Side-chain replacements in a minibinder against HigA

A proline, the last of three in a short loop, lay at the center of the modeled site on killer suppression protein HigA from Gordonia namibiensis. Beside the loop ran a helix, and lysines and an arginine flanked the site. Every structure here was computed, and every outcome is a prediction from the modeled interface rather than a measurement.

Target sequence: MIVRYGSGKDRKLASDMKLARRDLGDQQAKGLAKRIKQLESADTLGDVFPPAPGKWHWLTGDRAGQAAGTIKDGLRLIIEPNNGEENPPRDATVVTVVEVSEHYEKRR

Starting minibinder, 77 residues: MTKAQEKFIEKAREIVKAAAFMSDEDDVQDAKDYLIRELGDLAGEVEEEIDNFLDALRAYVKARRALRKLLFGEEDN

Predicted complex (target, then binder):
Amino acid sequence: MIVRYGSGKDRKLASDMKLARRDLGDQQAKGLAKRIKQLESADTLGDVFPPAPGKWHWLTGDRAGQAAGTIKDGLRLIIEPNNGEENPPRDATVVTVVEVSEHYEKRR
Amino acid sequence: MTKAQEKFIEKAREIVKAAAFMSDEDDVQDAKDYLIRELGDLAGEVEEEIDNFLDALRAYVKARRALRKLLFGEEDN
Repeated sequence: MIVRYGSGKDRKLASDMKLARRDLGDQQAKGLAKRIKQLESADTLGDVFPPAPGKWHWLTGDRAGQAAGTIKDGLRLIIEPNNGEENPPRDATVVTVVEVSEHYEKRR
Repeated sequence: MTKAQEKFIEKAREIVKAAAFMSDEDDVQDAKDYLIRELGDLAGEVEEEIDNFLDALRAYVKARRALRKLLFGEEDN
């Protein structure tokens, strides 16, 4: 799939391993790169959902329409599909990275 | 076959189709979590089959990693 970025910070984290290791630590930086490579390798968004790795799932509430995949140690990758109105979200071939964040409930 | 064995085979086939995305033990653990969740109460009837399948899956992921290292060098793994 084509992976777009909602911010330059997230683009740099995804493409610059040295920066990612500095900001996230080694294991989370590797995990982020793995999730991004998974997204790039998949034909459609639906292909990354279980049984594929990453525990990809749809979010609810304030993040309805967005999906999350696990990176490492409570860090997650939040994306949204860029599908046309004619296509279901799982058929999306373009996604946008919205955020790299810890689990929402843990950030109080 | 039992109902548990039939469902196990169905879900194991789905996991095999996704195996190309699996890079490490964390990804295999995600497959295990999926398999146990999908089987629900039936998982207890096929514990040995689950264990043998996951051992094979781990060996596959490890072997693929080792093969890539031999073919493409240390940097490509």

The binder's A18, F21, M22 and Y34 covered the target's P50 to P53 loop, while its aspartates paired with target K34, R35, K55 and K72. A script made each mutant from the best design so far, called the baseline. All replacements were in the binder.

F21L+S23T was disfavored by the calculation. F21, on the first helix, had rested against target Q38, S41, A42, A52 and P53, whereas the smaller leucine reached only P53. Loop position 23 grazed target K34 as either serine or threonine. This mutant alone could not assign the loss to either replacement.

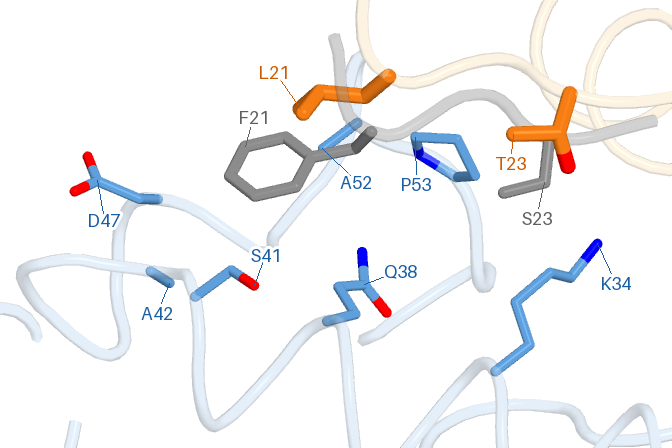
F21L+S23T, with old side chains in gray, new ones in orange, and target residues including K34, Q38 and P53 in blue. Throughout, dashed lines are the polar contacts of just the one model drawn; the text counts only contacts that most of the models share.

The calculation strongly disfavored F21R+D33N, and the mutant could not be placed reliably on the target. Arginine brought a positive charge to a packing position, while asparagine removed the charge that had paired with target K55. Either could have been responsible.

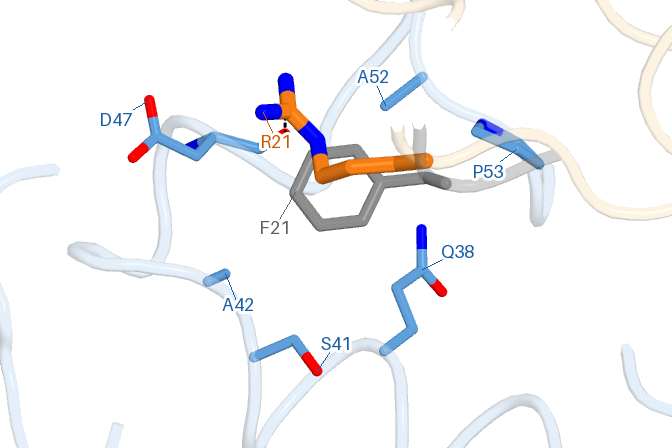
F21R, shown with target Q38, S41, A42, D47, A52 and P53.

F21V+Y34S was also strongly disfavored, leaving no dependable model of the complex. Both replacements removed aromatic rings, one lying between the target's helix and loop, the other against target P50 and P51. The short substitutes probably could not cover those surfaces.

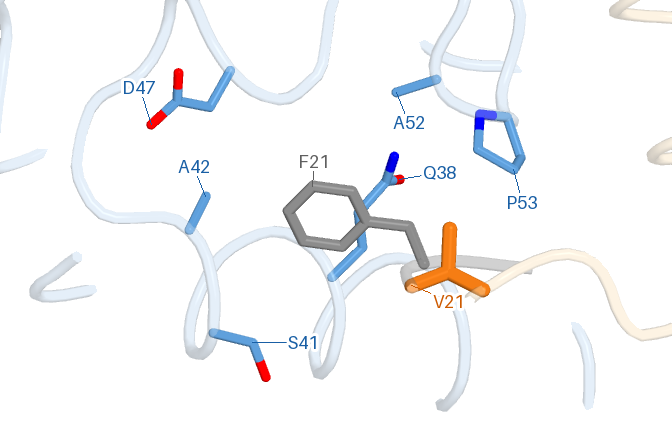
F21V, shown with target residues including Q38, A42 and P53.

On its own, Y34V was heavily disfavored. The tyrosine on the binder's second helix had lain against target P50 and P51, and with valine the binding arrangement became uncertain. Aromatic faces pack well on proline rings, so the likely cost was that packing, though valine also suits helices less well.

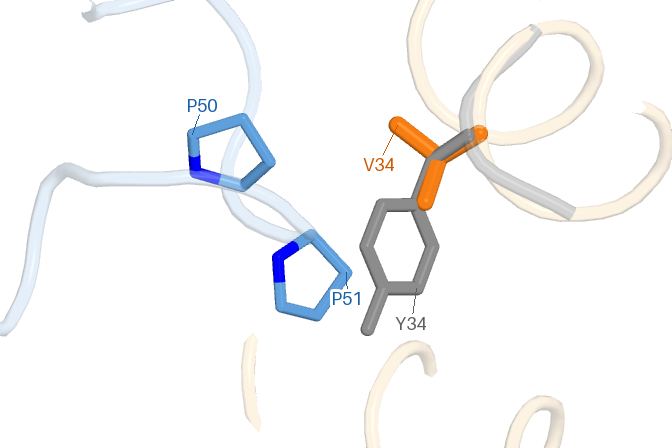
Y34V beside target P50 and P51.

D27Y+Y34I was disfavored by a wide margin and gave no trustworthy pose. Binder D27 had formed salt bridges with target K34 and R35, which a neutral tyrosine cannot make. Isoleucine kept binder position 34 hydrophobic but again took away its ring. The two effects could not be separated.

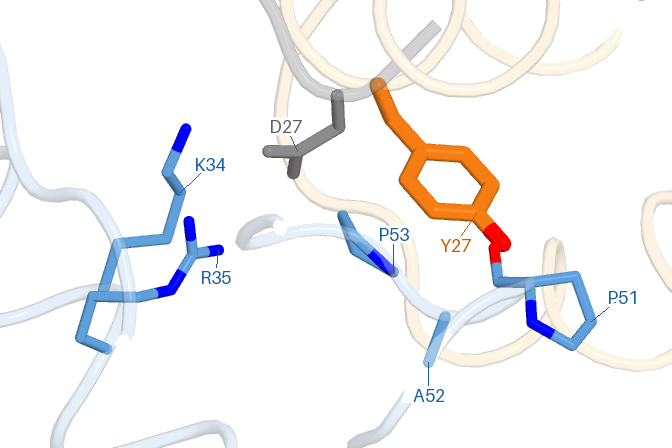
D27Y, with the mutant laid onto the earlier design's pose, near target K34, R35 and P51 to P53.

For E14Q+I15L, the calculation was strongly unfavorable. Both original residues, on the first helix, had only brushed target P51, yet the mutant had no well-defined placement. Such faint contacts did not explain so large a drop.

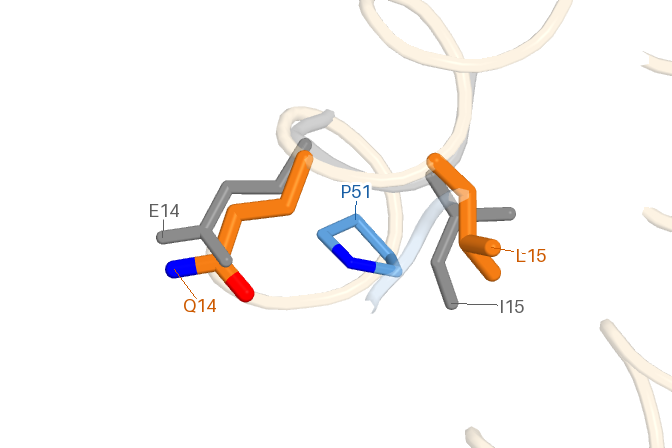
E14Q+I15L beside target P51.

I15S+D30S was disfavored. Binder D30 had packed against target P53 and K55, hydrogen-bonded to the G54 backbone and formed a salt bridge with K55, whereas S30 held no lasting contact. The bridges from binder D26 to target K72 and from binder D27 to target R35 also disappeared, as did D27's packing on target K34. Binder S15 settled against target P51 and S23 gained a hydrogen bond to target K34, but these apparently did not offset the weakened charge network.

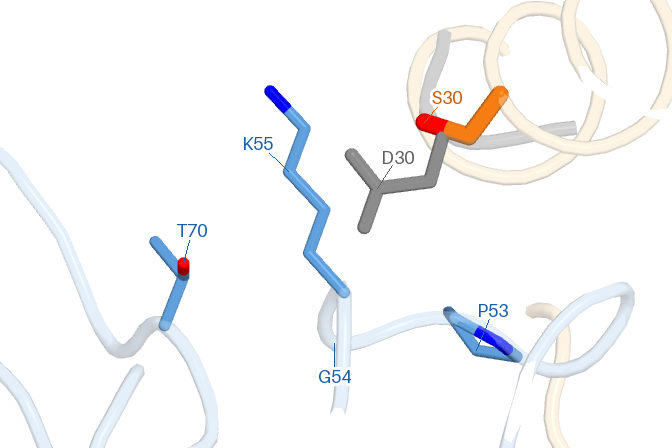
D30S, shown with target P53, G54, K55 and T70.

F21L alone was neither favored nor disfavored, and the baseline kept its phenylalanine. Leucine still met target S41, A42 and P53, although it gave up Q38 and A52. A moderately large hydrophobic side chain therefore seemed sufficient here.

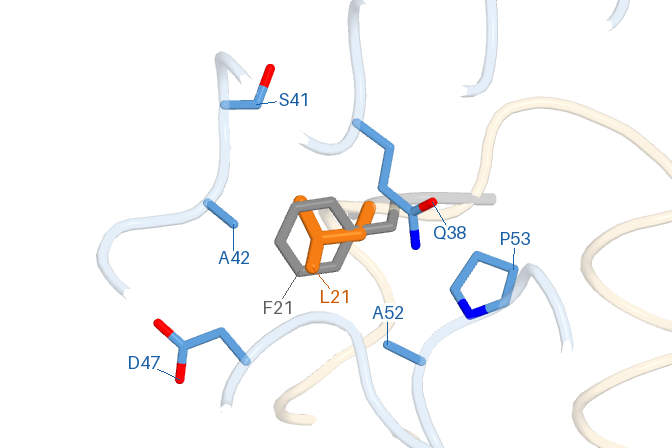
F21L, shown with target residues including Q38, S41, A42 and P53.

The calculation was indifferent to S23T, which was not retained. Threonine skimmed target K34 just as serine had. The two replacements of the first mutant were thus each tolerated, and were disfavored only in combination.

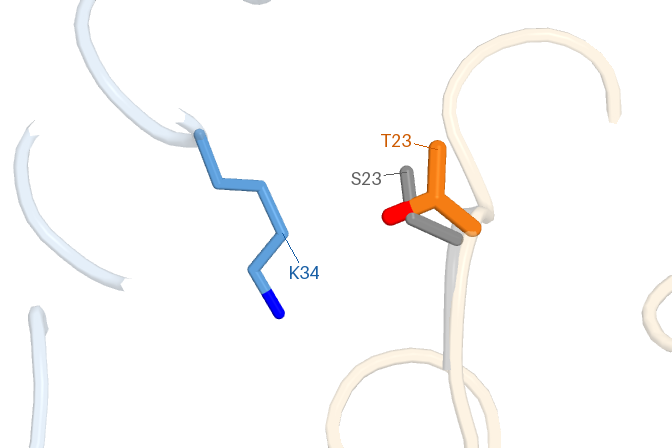
S23T beside target K34.

A18V+F21L came out about level with the baseline and was not carried forward. Valine touched target P51 and A52 as alanine had, while leucine reached only P53. Binder D33 gained packing on target K55, and binder D30 lost its packing on target P53. Leucine's contact was as limited as in the first mutant, so that shrinkage alone was a poor explanation of the earlier loss.

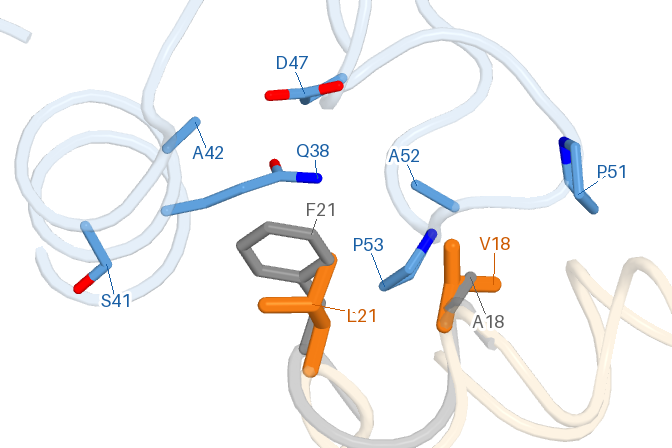
A18V+F21L, shown with target residues including A42, P51, A52 and P53.

D24Y was strongly disfavored by the calculation. The aspartate, in the loop between the binder's first two helices, had formed a salt bridge with target K34, and with tyrosine no convincing complex emerged. Loss of the negative charge was a plausible cause, perhaps compounded by the bulk of the ring.

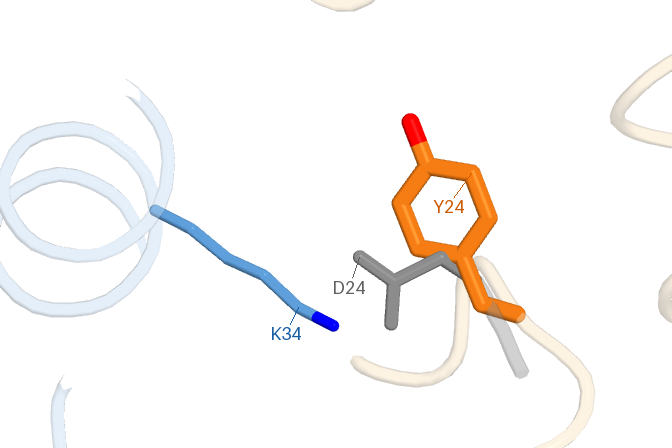
D24Y beside target K34.

E14D+I15V was favored by the calculation and became the baseline. Each replacement shortened a first-helix side chain by one carbon while keeping its acidic or hydrophobic character. Both positions only brushed target P51 before and after, so the contacts did not explain the gain, and neither replacement could be credited alone.

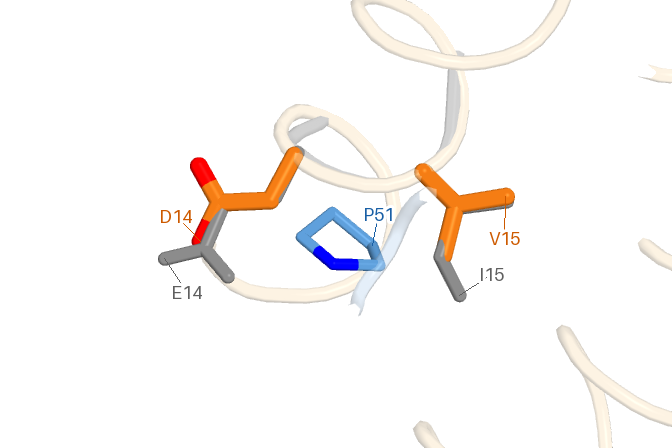
E14D+I15V beside target P51.

The calculation favored M22Y, which joined D14 and V15 in the baseline. Methionine at this loop position had packed only against target P53. Tyrosine covered both A52 and P53 and hydrogen-bonded to the backbone of P51, and binder D14 now packed against P51 as well. Proline has no backbone NH but does offer a carbonyl, so a ring tipped with a hydroxyl donor probably suited both the nonpolar and polar parts of the target loop.

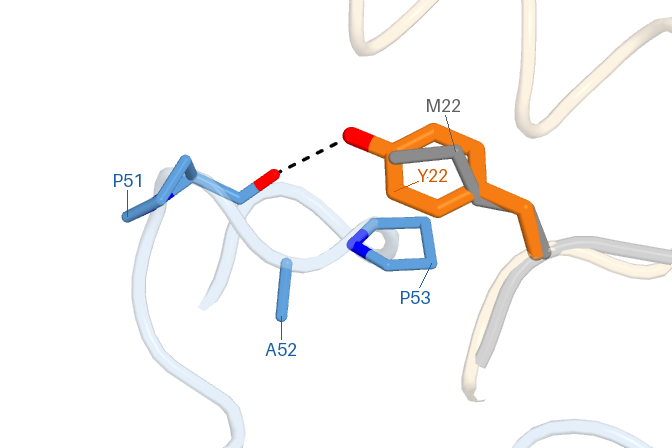
M22Y beside target P51, A52 and P53.

F21Y+R68K was disfavored relative to this baseline. F21 had by now also been touching target D47, and tyrosine lost both D47 and A52 while keeping Q38, S41, A42 and P53. On the binder's third helix, R68 had sat near the like-charged target K37, and lysine there made no stable contact. The added hydroxyl may have fitted poorly at position 21, but it was not tested alone.

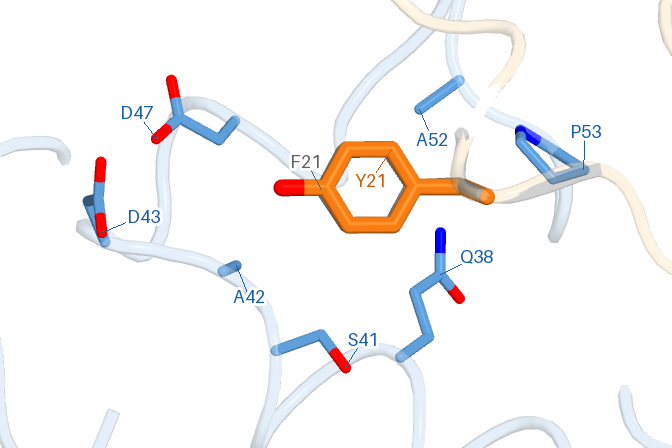
F21Y, shown with target residues including A42, D43, D47 and P53.

D24N was disfavored by a large margin. Aspartate had both packed against target K34 and formed a salt bridge with it, whereas asparagine hardly reached it. Binder D27 lost its packing on K34 and its bridge to target R35, and binder F21 lost target D47. A new hydrogen bond from binder S23 to K34 did not compensate. Since asparagine is nearly the size of aspartate, the result pointed to charge as the requirement.

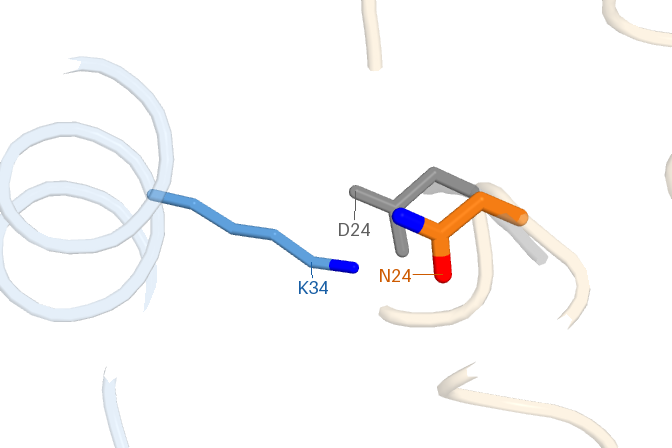
D24N beside target K34.

The calculation heavily disfavored D24I+D26E. Neither new side chain stayed in contact, so the salt bridges to target K34 and K72 were gone, even though glutamate kept its charge. Binder D27 and F21 suffered the same losses as with D24N. Binder V15 and Y22 gained packing on target P51, and binder K17 paired with target D47, suggesting a shifted pose. The missing charge at position 24 could have accounted for the outcome, leaving the effect of D26E unknown.

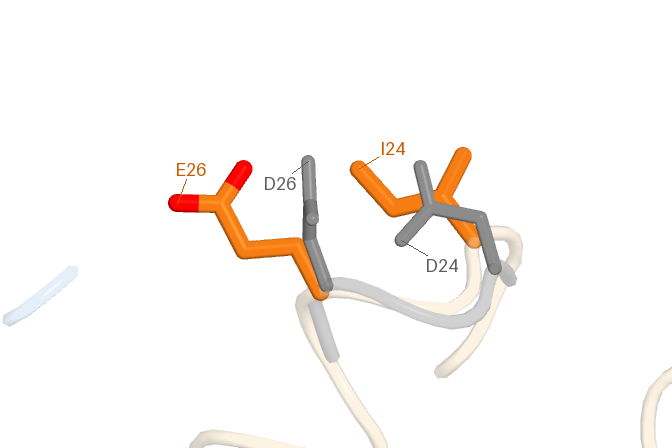
D24I+D26E, with the old binder laid onto the new pose and no target residue near enough to be drawn.

D14E+Y22M, which restored two starting residues, was strongly disfavored. Methionine kept target P53 but lacked the packing on A52 and the hydrogen bond to the P51 backbone, and glutamate only grazed P51 where aspartate had packed against it. This agreed with the earlier gain from Y22, although the share due to position 14 remained open.

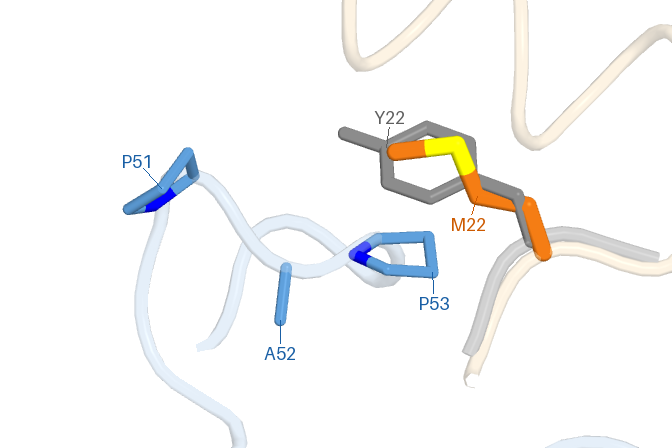
Y22M beside target P51, A52 and P53.

The best design overall carried E14D+I15V+M22Y. The calculation favored it greatly over the start, and its interface was predicted with confidence.

Final sequence: MTKAQEKFIEKARDVVKAAAFYSDEDDVQDAKDYLIRELGDLAGEVEEEIDNFLDALRAYVKARRALRKLLFGEEDN

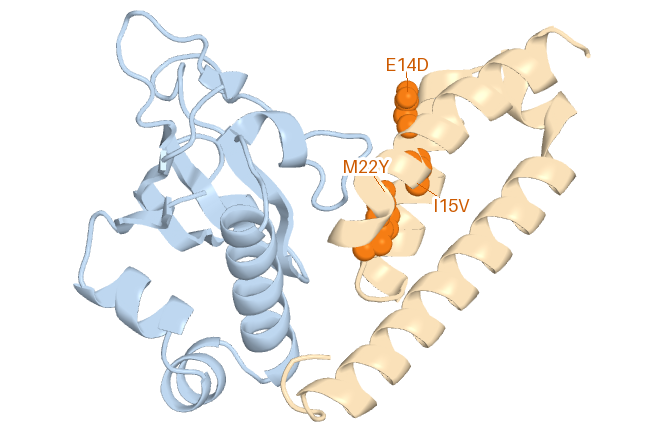
The whole final complex, with the target in pale blue, the binder in pale orange and the side chains from E14D+I15V+M22Y as orange spheres.

The predictions favored a binder that covered the target's proline loop with large, mostly aromatic side chains. That meant tyrosine at binder position 22 for packing and a backbone hydrogen bond, tyrosine at 34 against target P50 and P51, and phenylalanine at 21 between the target's helix and loop, where leucine was tolerated alone but not in every combination. At the edge near target P51, the shorter binder pair D14 and V15 was preferred, for reasons that stayed unclear.

Around this core, the predictions favored acidic side chains facing the target's positive charges. The clearest case was binder D24 opposite target K34. Binder D26, D27, D30 and D33 extended the network to target K72, R35 and K55, though each was replaced only alongside another residue. The changes to avoid, on these predictions, were a neutral residue at binder position 24, loss of the ring at 34, a return to methionine at 22, the E14Q+I15L pair, and combinations that thinned the aspartate network or made position 21 small, charged or more polar.